# Mutations in a minibinder against a VCBS repeat-containing protein

The target was a VCBS repeat-containing protein from *Lysobacter maris*.

Target sequence: MTLIASALLSLGFAGGFAGGFASASTPAELPGGWRHPVASELEDPLRDDSPSRYTQATADFNGDGIDDTALLLKSRTRSAEALWVRLSDGAGGFRWLKPMEIGWDAPDVGVAMAIEVQAPGVIAYGCFDGIEDCDFGPVEERPKLKLAEPSLLYFRPDSAASLYFWSHSRQRLLRVWLSD

Starting binder sequence: MSDIFEEKLKQLRQILSRKEIEELREIYEEIKDDDDEVIQKSIYIFFFGIKKGKSLEEIRRKIEEVRQ

Here is the predicted structure of the unmutated complex.
Amino acid sequence: MTLIASALLSLGFAGGFAGGFASASTPAELPGGWRHPVASELEDPLRDDSPSRYTQATADFNGDGIDDTALLLKSRTRSAEALWVRLSDGAGGFRWLKPMEIGWDAPDVGVAMAIEVQAPGVIAYGCFDGIEDCDFGPVEERPKLKLAEPSLLYFRPDSAASLYFWSHSRQRLLRVWLSD
Amino acid sequence: MSDIFEEKLKQLRQILSRKEIEELREIYEEIKDDDDEVIQKSIYIFFFGIKKGKSLEEIRRKIEEVRQ
Repeated sequence: MTLIASALLSLGFAGGFAGGFASASTPAELPGGWRHPVASELEDPLRDDSPSRYTQATADFNGDGIDDTALLLKSRTRSAEALWVRLSDGAGGFRWLKPMEIGWDAPDVGVAMAIEVQAPGVIAYGCFDGIEDCDFGPVEERPKLKLAEPSLLYFRPDSAASLYFWSHSRQRLLRVWLSD
Repeated sequence: MSDIFEEKLKQLRQILSRKEIEELREIYEEIKDDDDEVIQKSIYIFFFGIKKGKSLEEIRRKIEEVRQ
């Protein structure tokens, strides 16, 4: 009875945090100086389709058989948000990576970005990380990534999207642009 | 180009579309001779405006208010 299980998941969200958004699988320890966003920082109807309001993604990003966690977190001391990824080492240990941070010398703008798991498969992209002039020509002419593991969409709702994926040869997250 | 604008542009290129970057560059041409503080406020107004779905015309109007 999979449809009944979906209704039970809805009941789980009714008991969520008043001051922040977190799923049941969110890591208990966060990087020092960082916190989960609060509700007022996530006021955007485009986030309503996500149980974490597009601030958490859980999958085996590095292919070691243990789920990893990506989070959008807010700085406790500065007007800043960051993408944090907690990677398993395959042996019960973990490490935190911070691939991206956005900061302001002005009043906080809330959370600008969104994250979501991208299923394994063939993914057309426009340009590789660090290329200023991206080419988003016809999809069938674009280079392709063939990814055996899930990867991480990093996007602005209704705007630009990129993909973080694990490079086994380089042992780090790499980024490509998917759309402008 | 202002050091402040160039520094912030490097960051924003990581999260804005090409169209949004082109729009920001056009706005910069109007404010490039202003003080760094005005330039910073204008970039903030631009980003907050596009996040809120404001038109470019509305964004420019608010930037003009800061310039005065």

All structures and binding effects were predicted from computer-generated interfaces, and none was measured.

## Tryptophan in place of Arg18

Tryptophan at binder position 18 was predicted to make binding worse. The arginine, in helix 2, had formed a salt bridge with target Asp180, touched Phe136 and hydrogen-bonded to the Cys134 backbone. Losing its charge may have mattered, but the mutant could not be placed reliably.

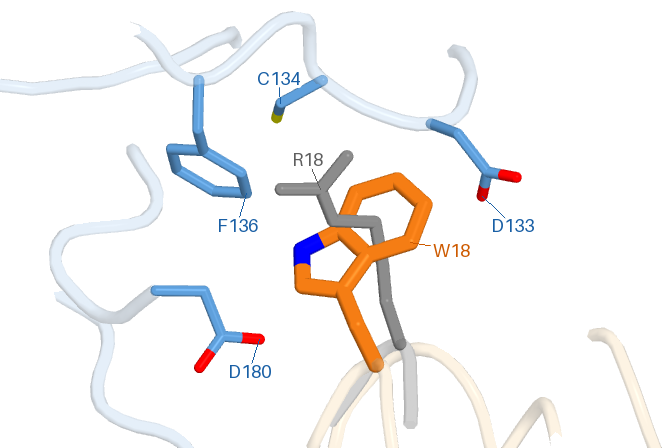
Tryptophan (orange) in place of Arg18 (gray), with target Cys134, Phe136 and Asp180 (blue). The close-ups each come from a single predicted structure, whose polar contacts are dashed; a bond that most other predictions lack is treated as absent in the text.

## Glutamine in place of Ser17 and leucine in place of Phe47

This mutant's predicted affinity fell sharply relative to the parent sequence. Binder Ser17, in a loop, had rested against target Asp180, and binder Phe47, in helix 3, against target Trp104 and Ala112. Leucine may have covered that nonpolar surface poorly, although the pose was uncertain and neither mutation was tested alone.

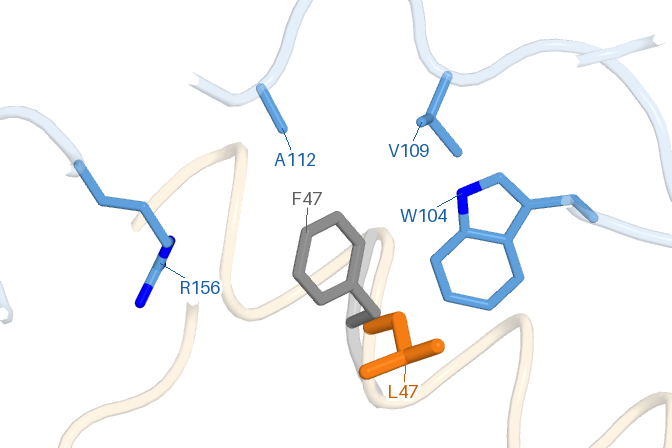
Leucine in place of Phe47, overlaid on the parent pose, with target Trp104, Val109 and Ala112.

## Histidine in place of Lys8 and valine in place of Leu16

These mutations seemed to hurt modelled binding badly. Binder Lys8, in helix 1, had lain against target Trp104 and hydrogen-bonded to the Gly103 backbone, while the binder's loop residue Leu16 had met target Arg156. Shorter side chains might not have reached these partners, but no dependable pose emerged.

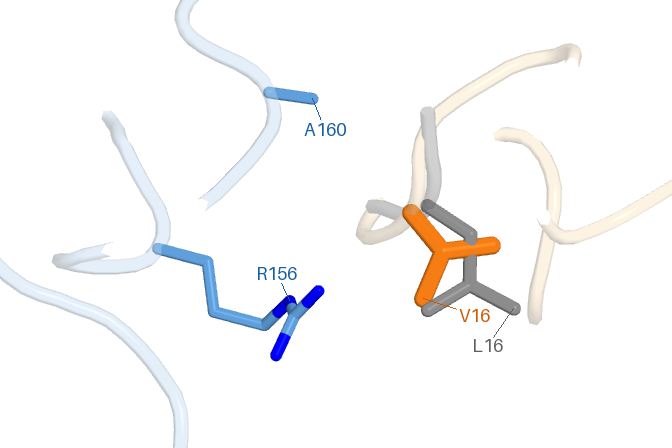
Valine in place of Leu16, with target Arg156 and Ala160.

## Methionine in place of Lys8 and serines in place of Arg18 and Glu20

The modelled interface was plausibly less stable after these mutations. They removed the groups that had bonded to the target's Gly103 and Cys134 backbones and to Asp180, Arg156 and Ser159. The mutant's placement was unresolved, and no single loss could be blamed.

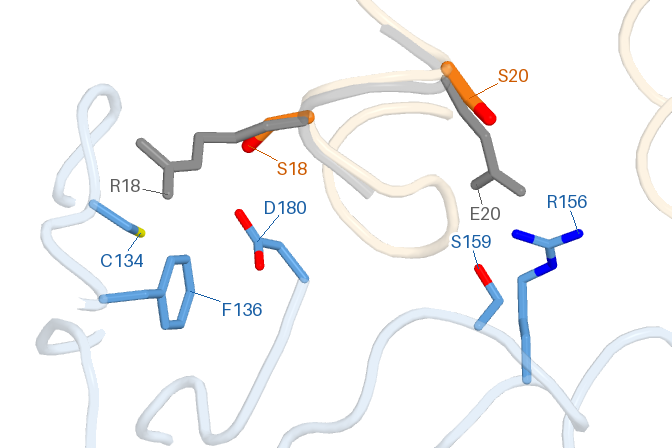
Serines in place of Arg18 and Glu20, overlaid on the parent pose, with target Arg156, Ser159 and Asp180.

## Arginine in place of Gly53

With the parent sequence as reference, predicted affinity rose greatly with arginine at binder position 53. The loop glycine had made no lasting contact, whereas arginine formed a salt bridge with target Asp44 and leaned on Leu46. Binder Gln11 also gained a hydrogen bond to the target's Gly103 backbone. A long, positive side chain probably suited this partly acidic, partly nonpolar patch. The mutant became the parent sequence.

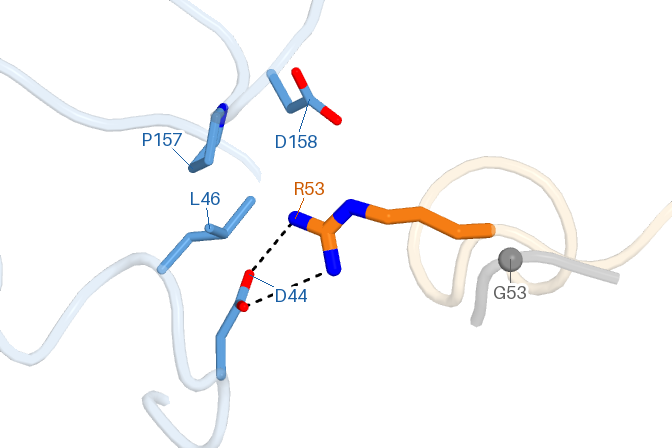
Arginine in place of Gly53, with target Asp44, Leu46, Pro157 and Asp158.

## Alanines in place of Ile15 and Phe47, and threonine in place of Ser17

The computed interaction lost much of its strength against the parent sequence. Binder Ile15, in helix 1, had contacted target Ile102 and Met113, and binder Phe47 had covered target Trp104, Val109 and Ala112. Alanines probably left these surfaces underfilled. The pose was unreliable, and threonine's effect near target Asp180 could not be separated.

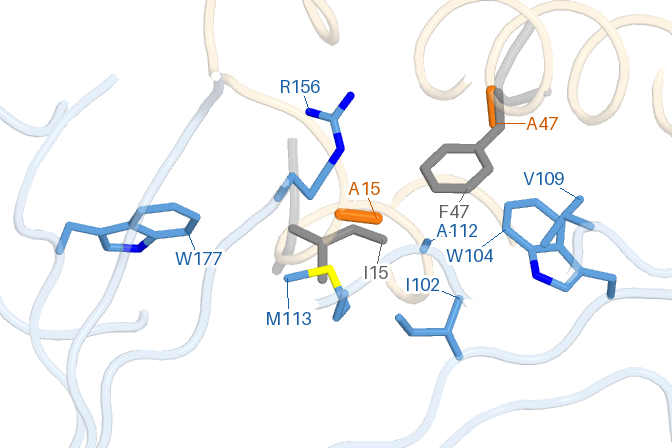
Alanines in place of Ile15 and Phe47, overlaid on the parent pose, with target Ile102, Trp104 and Met113.

## Tryptophan in place of Phe47 and threonine in place of Lys51

Together, these helix 3 mutations were predicted to make the binder bind better. Tryptophan retained target Trp104, Val109 and Ala112 as partners, perhaps covering them more fully with its larger ring. Threonine still touched Val109 and Ala112 but lacked lysine's hydrogen bond to the Val109 backbone, which binder Lys52 now supplied.

The binder's Ile50 backbone gained a hydrogen bond to target Arg156, while binder Lys8 and Gln40 lost theirs to target Gly103 and Asp105. Both mutations were carried forward.

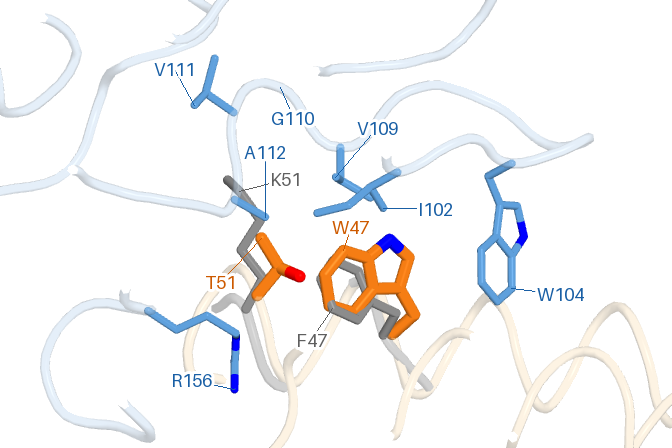
Tryptophan in place of Phe47 and threonine in place of Lys51, with target Trp104, Val109 and Ala112.

## Valine in place of Ile21

The valine mutant roughly matched the parent sequence in predicted affinity. Neither residue at this helix 2 position engaged the target steadily, which probably explained the tolerance. Target Arg156 exchanged contact with binder Leu16 for contact with Trp47. The mutation was not kept.

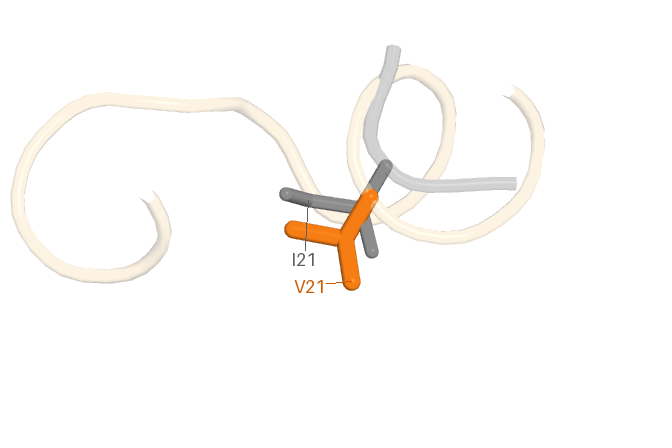
Valine in place of Ile21, with no target residue close enough to draw.

## Tryptophan in place of Gln14, valine in place of Ile15 and threonine in place of Ser17

This combination seemed to help predicted binding. In helix 1, binder Gln14 had contacted target Met100 and Arg175. Tryptophan instead lay against Phe128, Arg175, Val176 and Trp177, with its backbone hydrogen-bonded to target Ser162. Valine gave up target Ile102, kept Met113, and added Tyr154 and a backbone hydrogen bond to Arg156. Threonine reached target Ala160 as well as Asp180.

Elsewhere, binder Lys8 and Gln11 gained hydrogen bonds, while Arg18 and Glu20 lost some. Burying a broad aromatic ring may have driven the gain, but no mutant isolated it. All three mutations entered the parent sequence.

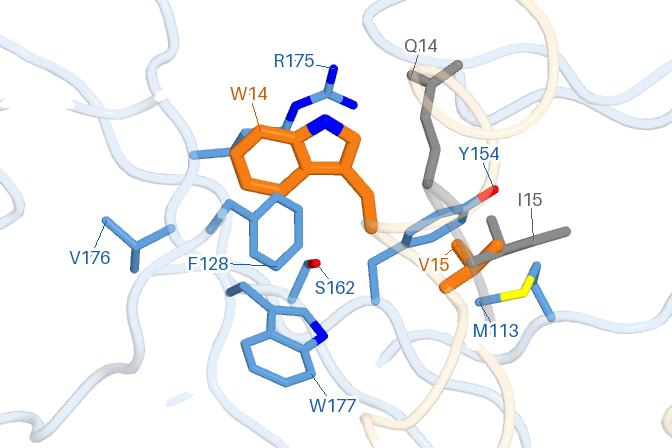
Tryptophan in place of Gln14 and valine in place of Ile15, with target Met113, Phe128, Tyr154 and Trp177.

## Isoleucine in place of Arg13 and lysine in place of Arg53

The modelled interface was plausibly as stable as before. In helix 1, binder Arg13 had only grazed the target, whereas isoleucine settled against target Phe128, Gly130 and Ile131. Lysine kept the charge at position 53 but lost the salt bridge to target Asp44. Either that bridge was dispensable or the effects cancelled. Neither mutation was retained.

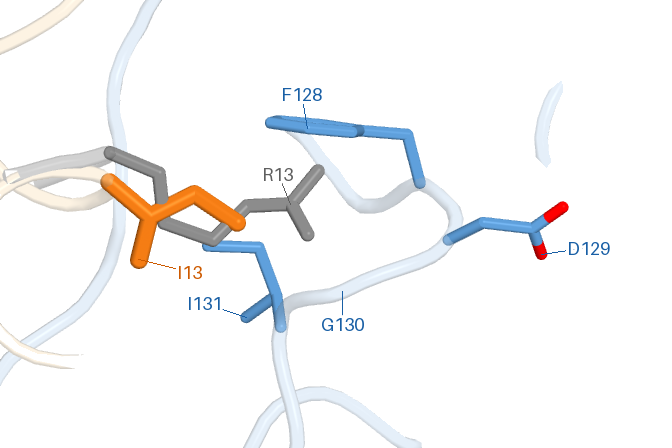
Isoleucine in place of Arg13, with target Phe128, Gly130 and Ile131.

## Lysine in place of Arg13 and valine in place of Ile50

Predicted affinity stayed near that of the parent sequence. Lysine contacted target Phe128 and Ile131, and valine, in helix 3, remained against target Arg156 and added a backbone hydrogen bond to it. Binder Arg53 lost touch with target Leu46, possibly offsetting these gains. The parent sequence was unchanged.

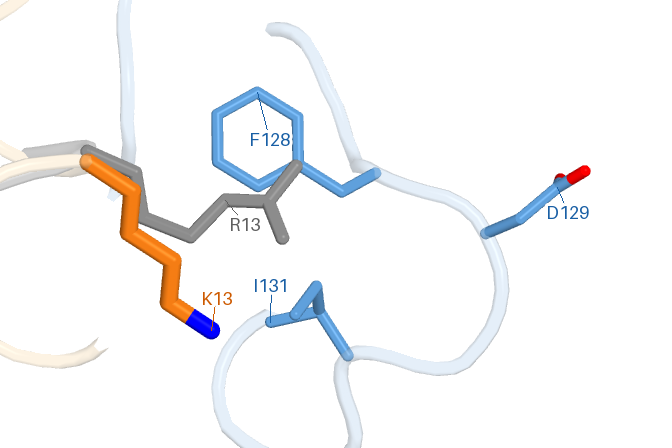
Lysine in place of Arg13, with target Phe128, Asp129 and Ile131.

## Arginine in place of Gln11

The arginine mutant's computed interaction lost strength against the parent sequence. Glutamine, in helix 1, had hydrogen-bonded to the target's Glu101 backbone, whereas arginine merely rested on Met100. Binder Trp14, Ile50 and Arg53 also lost contacts, suggesting that the longer side chain disturbed the wider fit.

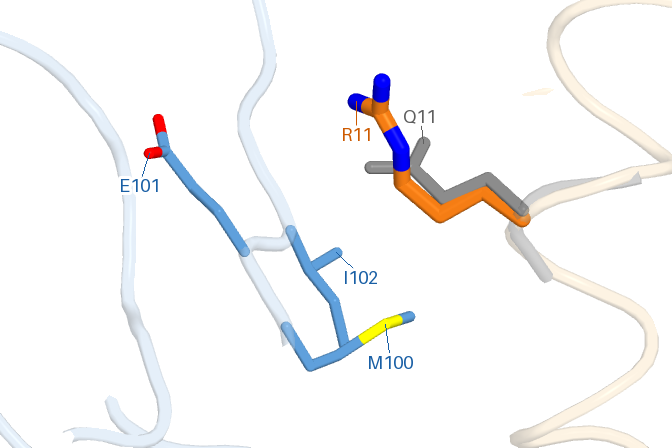
Arginine in place of Gln11, with target Met100, Glu101 and Ile102.

## Glutamine in place of Glu20

Glutamine at binder position 20 was predicted to make little difference to binding. The neutral amide in helix 2 gave up the salt bridge to target Arg156 and only brushed Ser159. Arg156 traded a hydrogen bond with binder Val15 for one with Thr51, and this rearrangement may have cushioned the loss. Glutamate was retained.

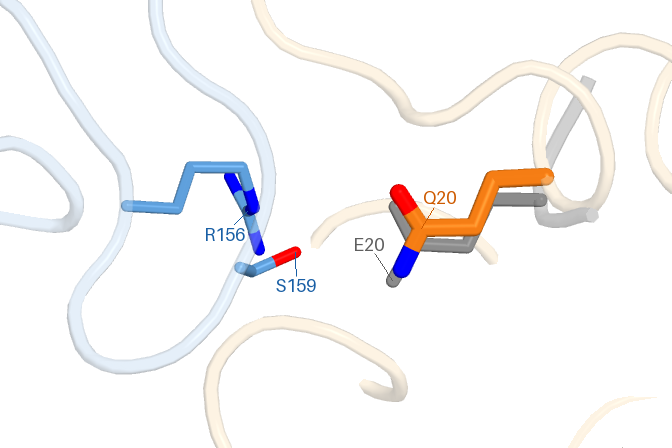
Glutamine in place of Glu20, with target Arg156 and Ser159.

## Isoleucine in place of Leu12, asparagine in place of Ile50 and methionine in place of Lys52

This mutant's expected affinity was about level with the parent sequence. In helix 1, isoleucine lost leucine's contact with target Trp104 and skimmed Ile102. In helix 3, asparagine replaced packing against target Arg156 with a hydrogen bond, and methionine lost lysine's faint contact with target Val109. Small gains and losses may have balanced, and no mutation was kept.

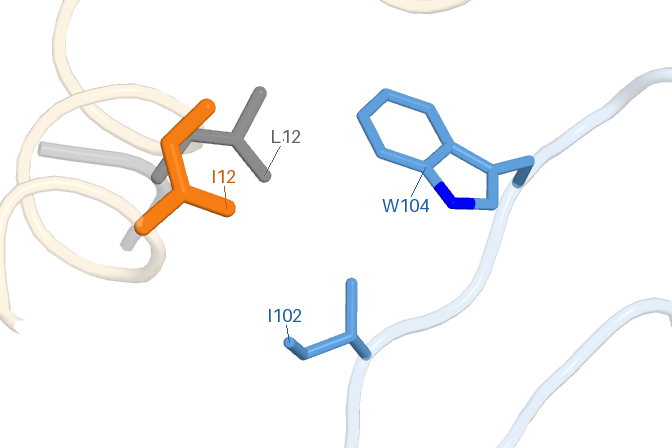
Isoleucine in place of Leu12, with target Ile102 and Trp104.

## Serine in place of Val15, valine in place of Ile50 and asparagine in place of Lys52

These mutations seemed to hurt predicted binding. Serine kept target Met113 and Arg156 as partners but lost Tyr154, valine met Arg156 only through a backbone hydrogen bond, and asparagine made no persistent contact. Since positions 50 and 52 had tolerated changes in other combinations, the polar serine in a nonpolar site was the likeliest cause.

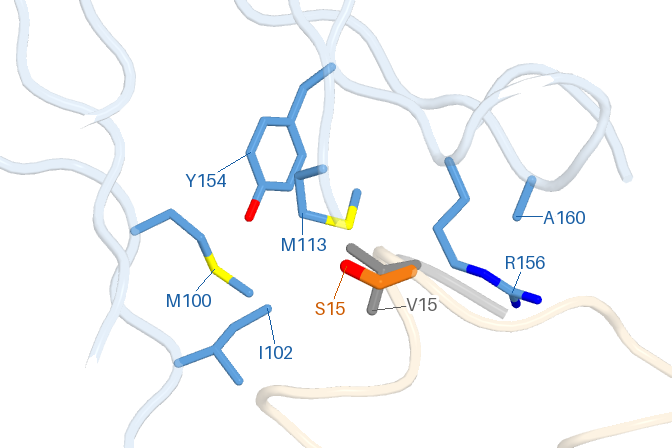
Serine in place of Val15, with target Met113, Tyr154 and Arg156.

## Tyrosine in place of Leu12

With tyrosine at binder position 12, the modelled interface was plausibly far less stable. The side chain met target Ile102 instead of Trp104. Binder Lys8 lost its hold on target Gly103 and Trp104, and binder Trp14 its hydrogen bond to target Ser162. The bulky ring may have displaced helix 1, outweighing new contacts from helix 3.

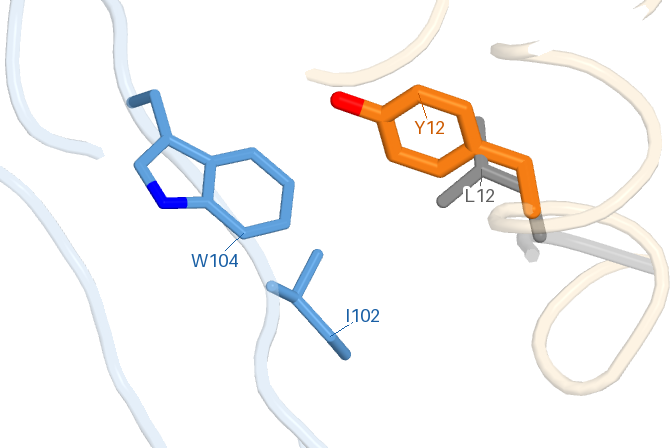
Tyrosine in place of Leu12, with target Ile102 and Trp104.

## Tyrosine in place of Val15 and serine in place of Thr51

Predicted affinity decreased steeply from that of the parent sequence. Tyrosine kept valine's partners and added target Met100, while serine had only glancing contact with target Val109, Ala112 and Arg156. Binder Lys8, Gln11 and Trp14 all lost hydrogen bonds, suggesting crowding along helix 1, although serine could also have contributed.

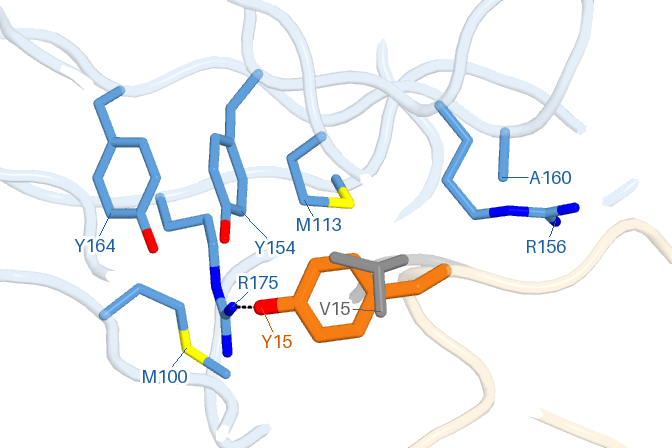
Tyrosine in place of Val15, with target Met100, Met113 and Tyr154.

## The final design and what the predictions favored

The best design carried tryptophan in place of Gln14 and Phe47, valine in place of Ile15, threonine in place of Ser17 and Lys51, and arginine in place of Gly53. It was predicted to bind far better than the starting design, through a confidently modelled interface.

Final binder sequence: MSDIFEEKLKQLRWVLTRKEIEELREIYEEIKDDDDEVIQKSIYIFWFGITKRKSLEEIRRKIEEVRQ

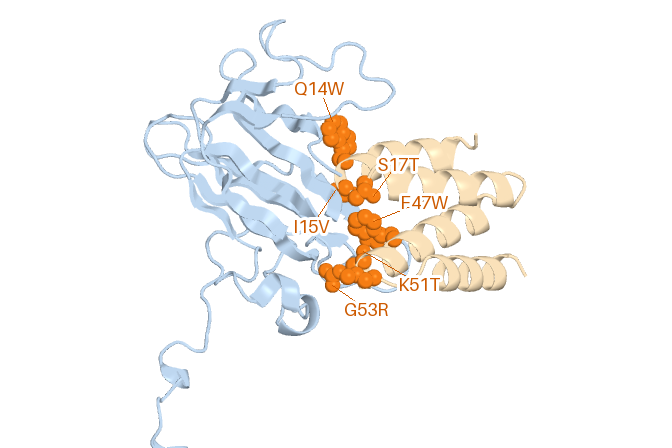
The final complex, with the target pale blue, the binder pale orange and the mutated side chains as orange spheres.

The predictions favored large aromatic side chains at binder positions 14 and 47, the former against target Phe128 and Trp177 and the latter across Ile102, Trp104, Val109 and Ala112, although both tryptophans arrived alongside other mutations. They favored medium-sized aliphatic residues at binder positions 12 and 15, facing target Trp104 and Met113. The only gain traced to a single mutation came from arginine at position 53, near target Asp44 and Leu46.

Among polar binder residues, the predictions supported keeping Lys8 and Gln11 to bond with the target backbone, and Arg18 near target Asp180. Binder positions 13, 20, 21 and 50 were more forgiving. The changes to avoid were those that accompanied weaker predicted binding: tyrosine at 12 or 15, alanine or serine at 15, smaller nonaromatic residues at 47, arginine at 11 and tryptophan at 18.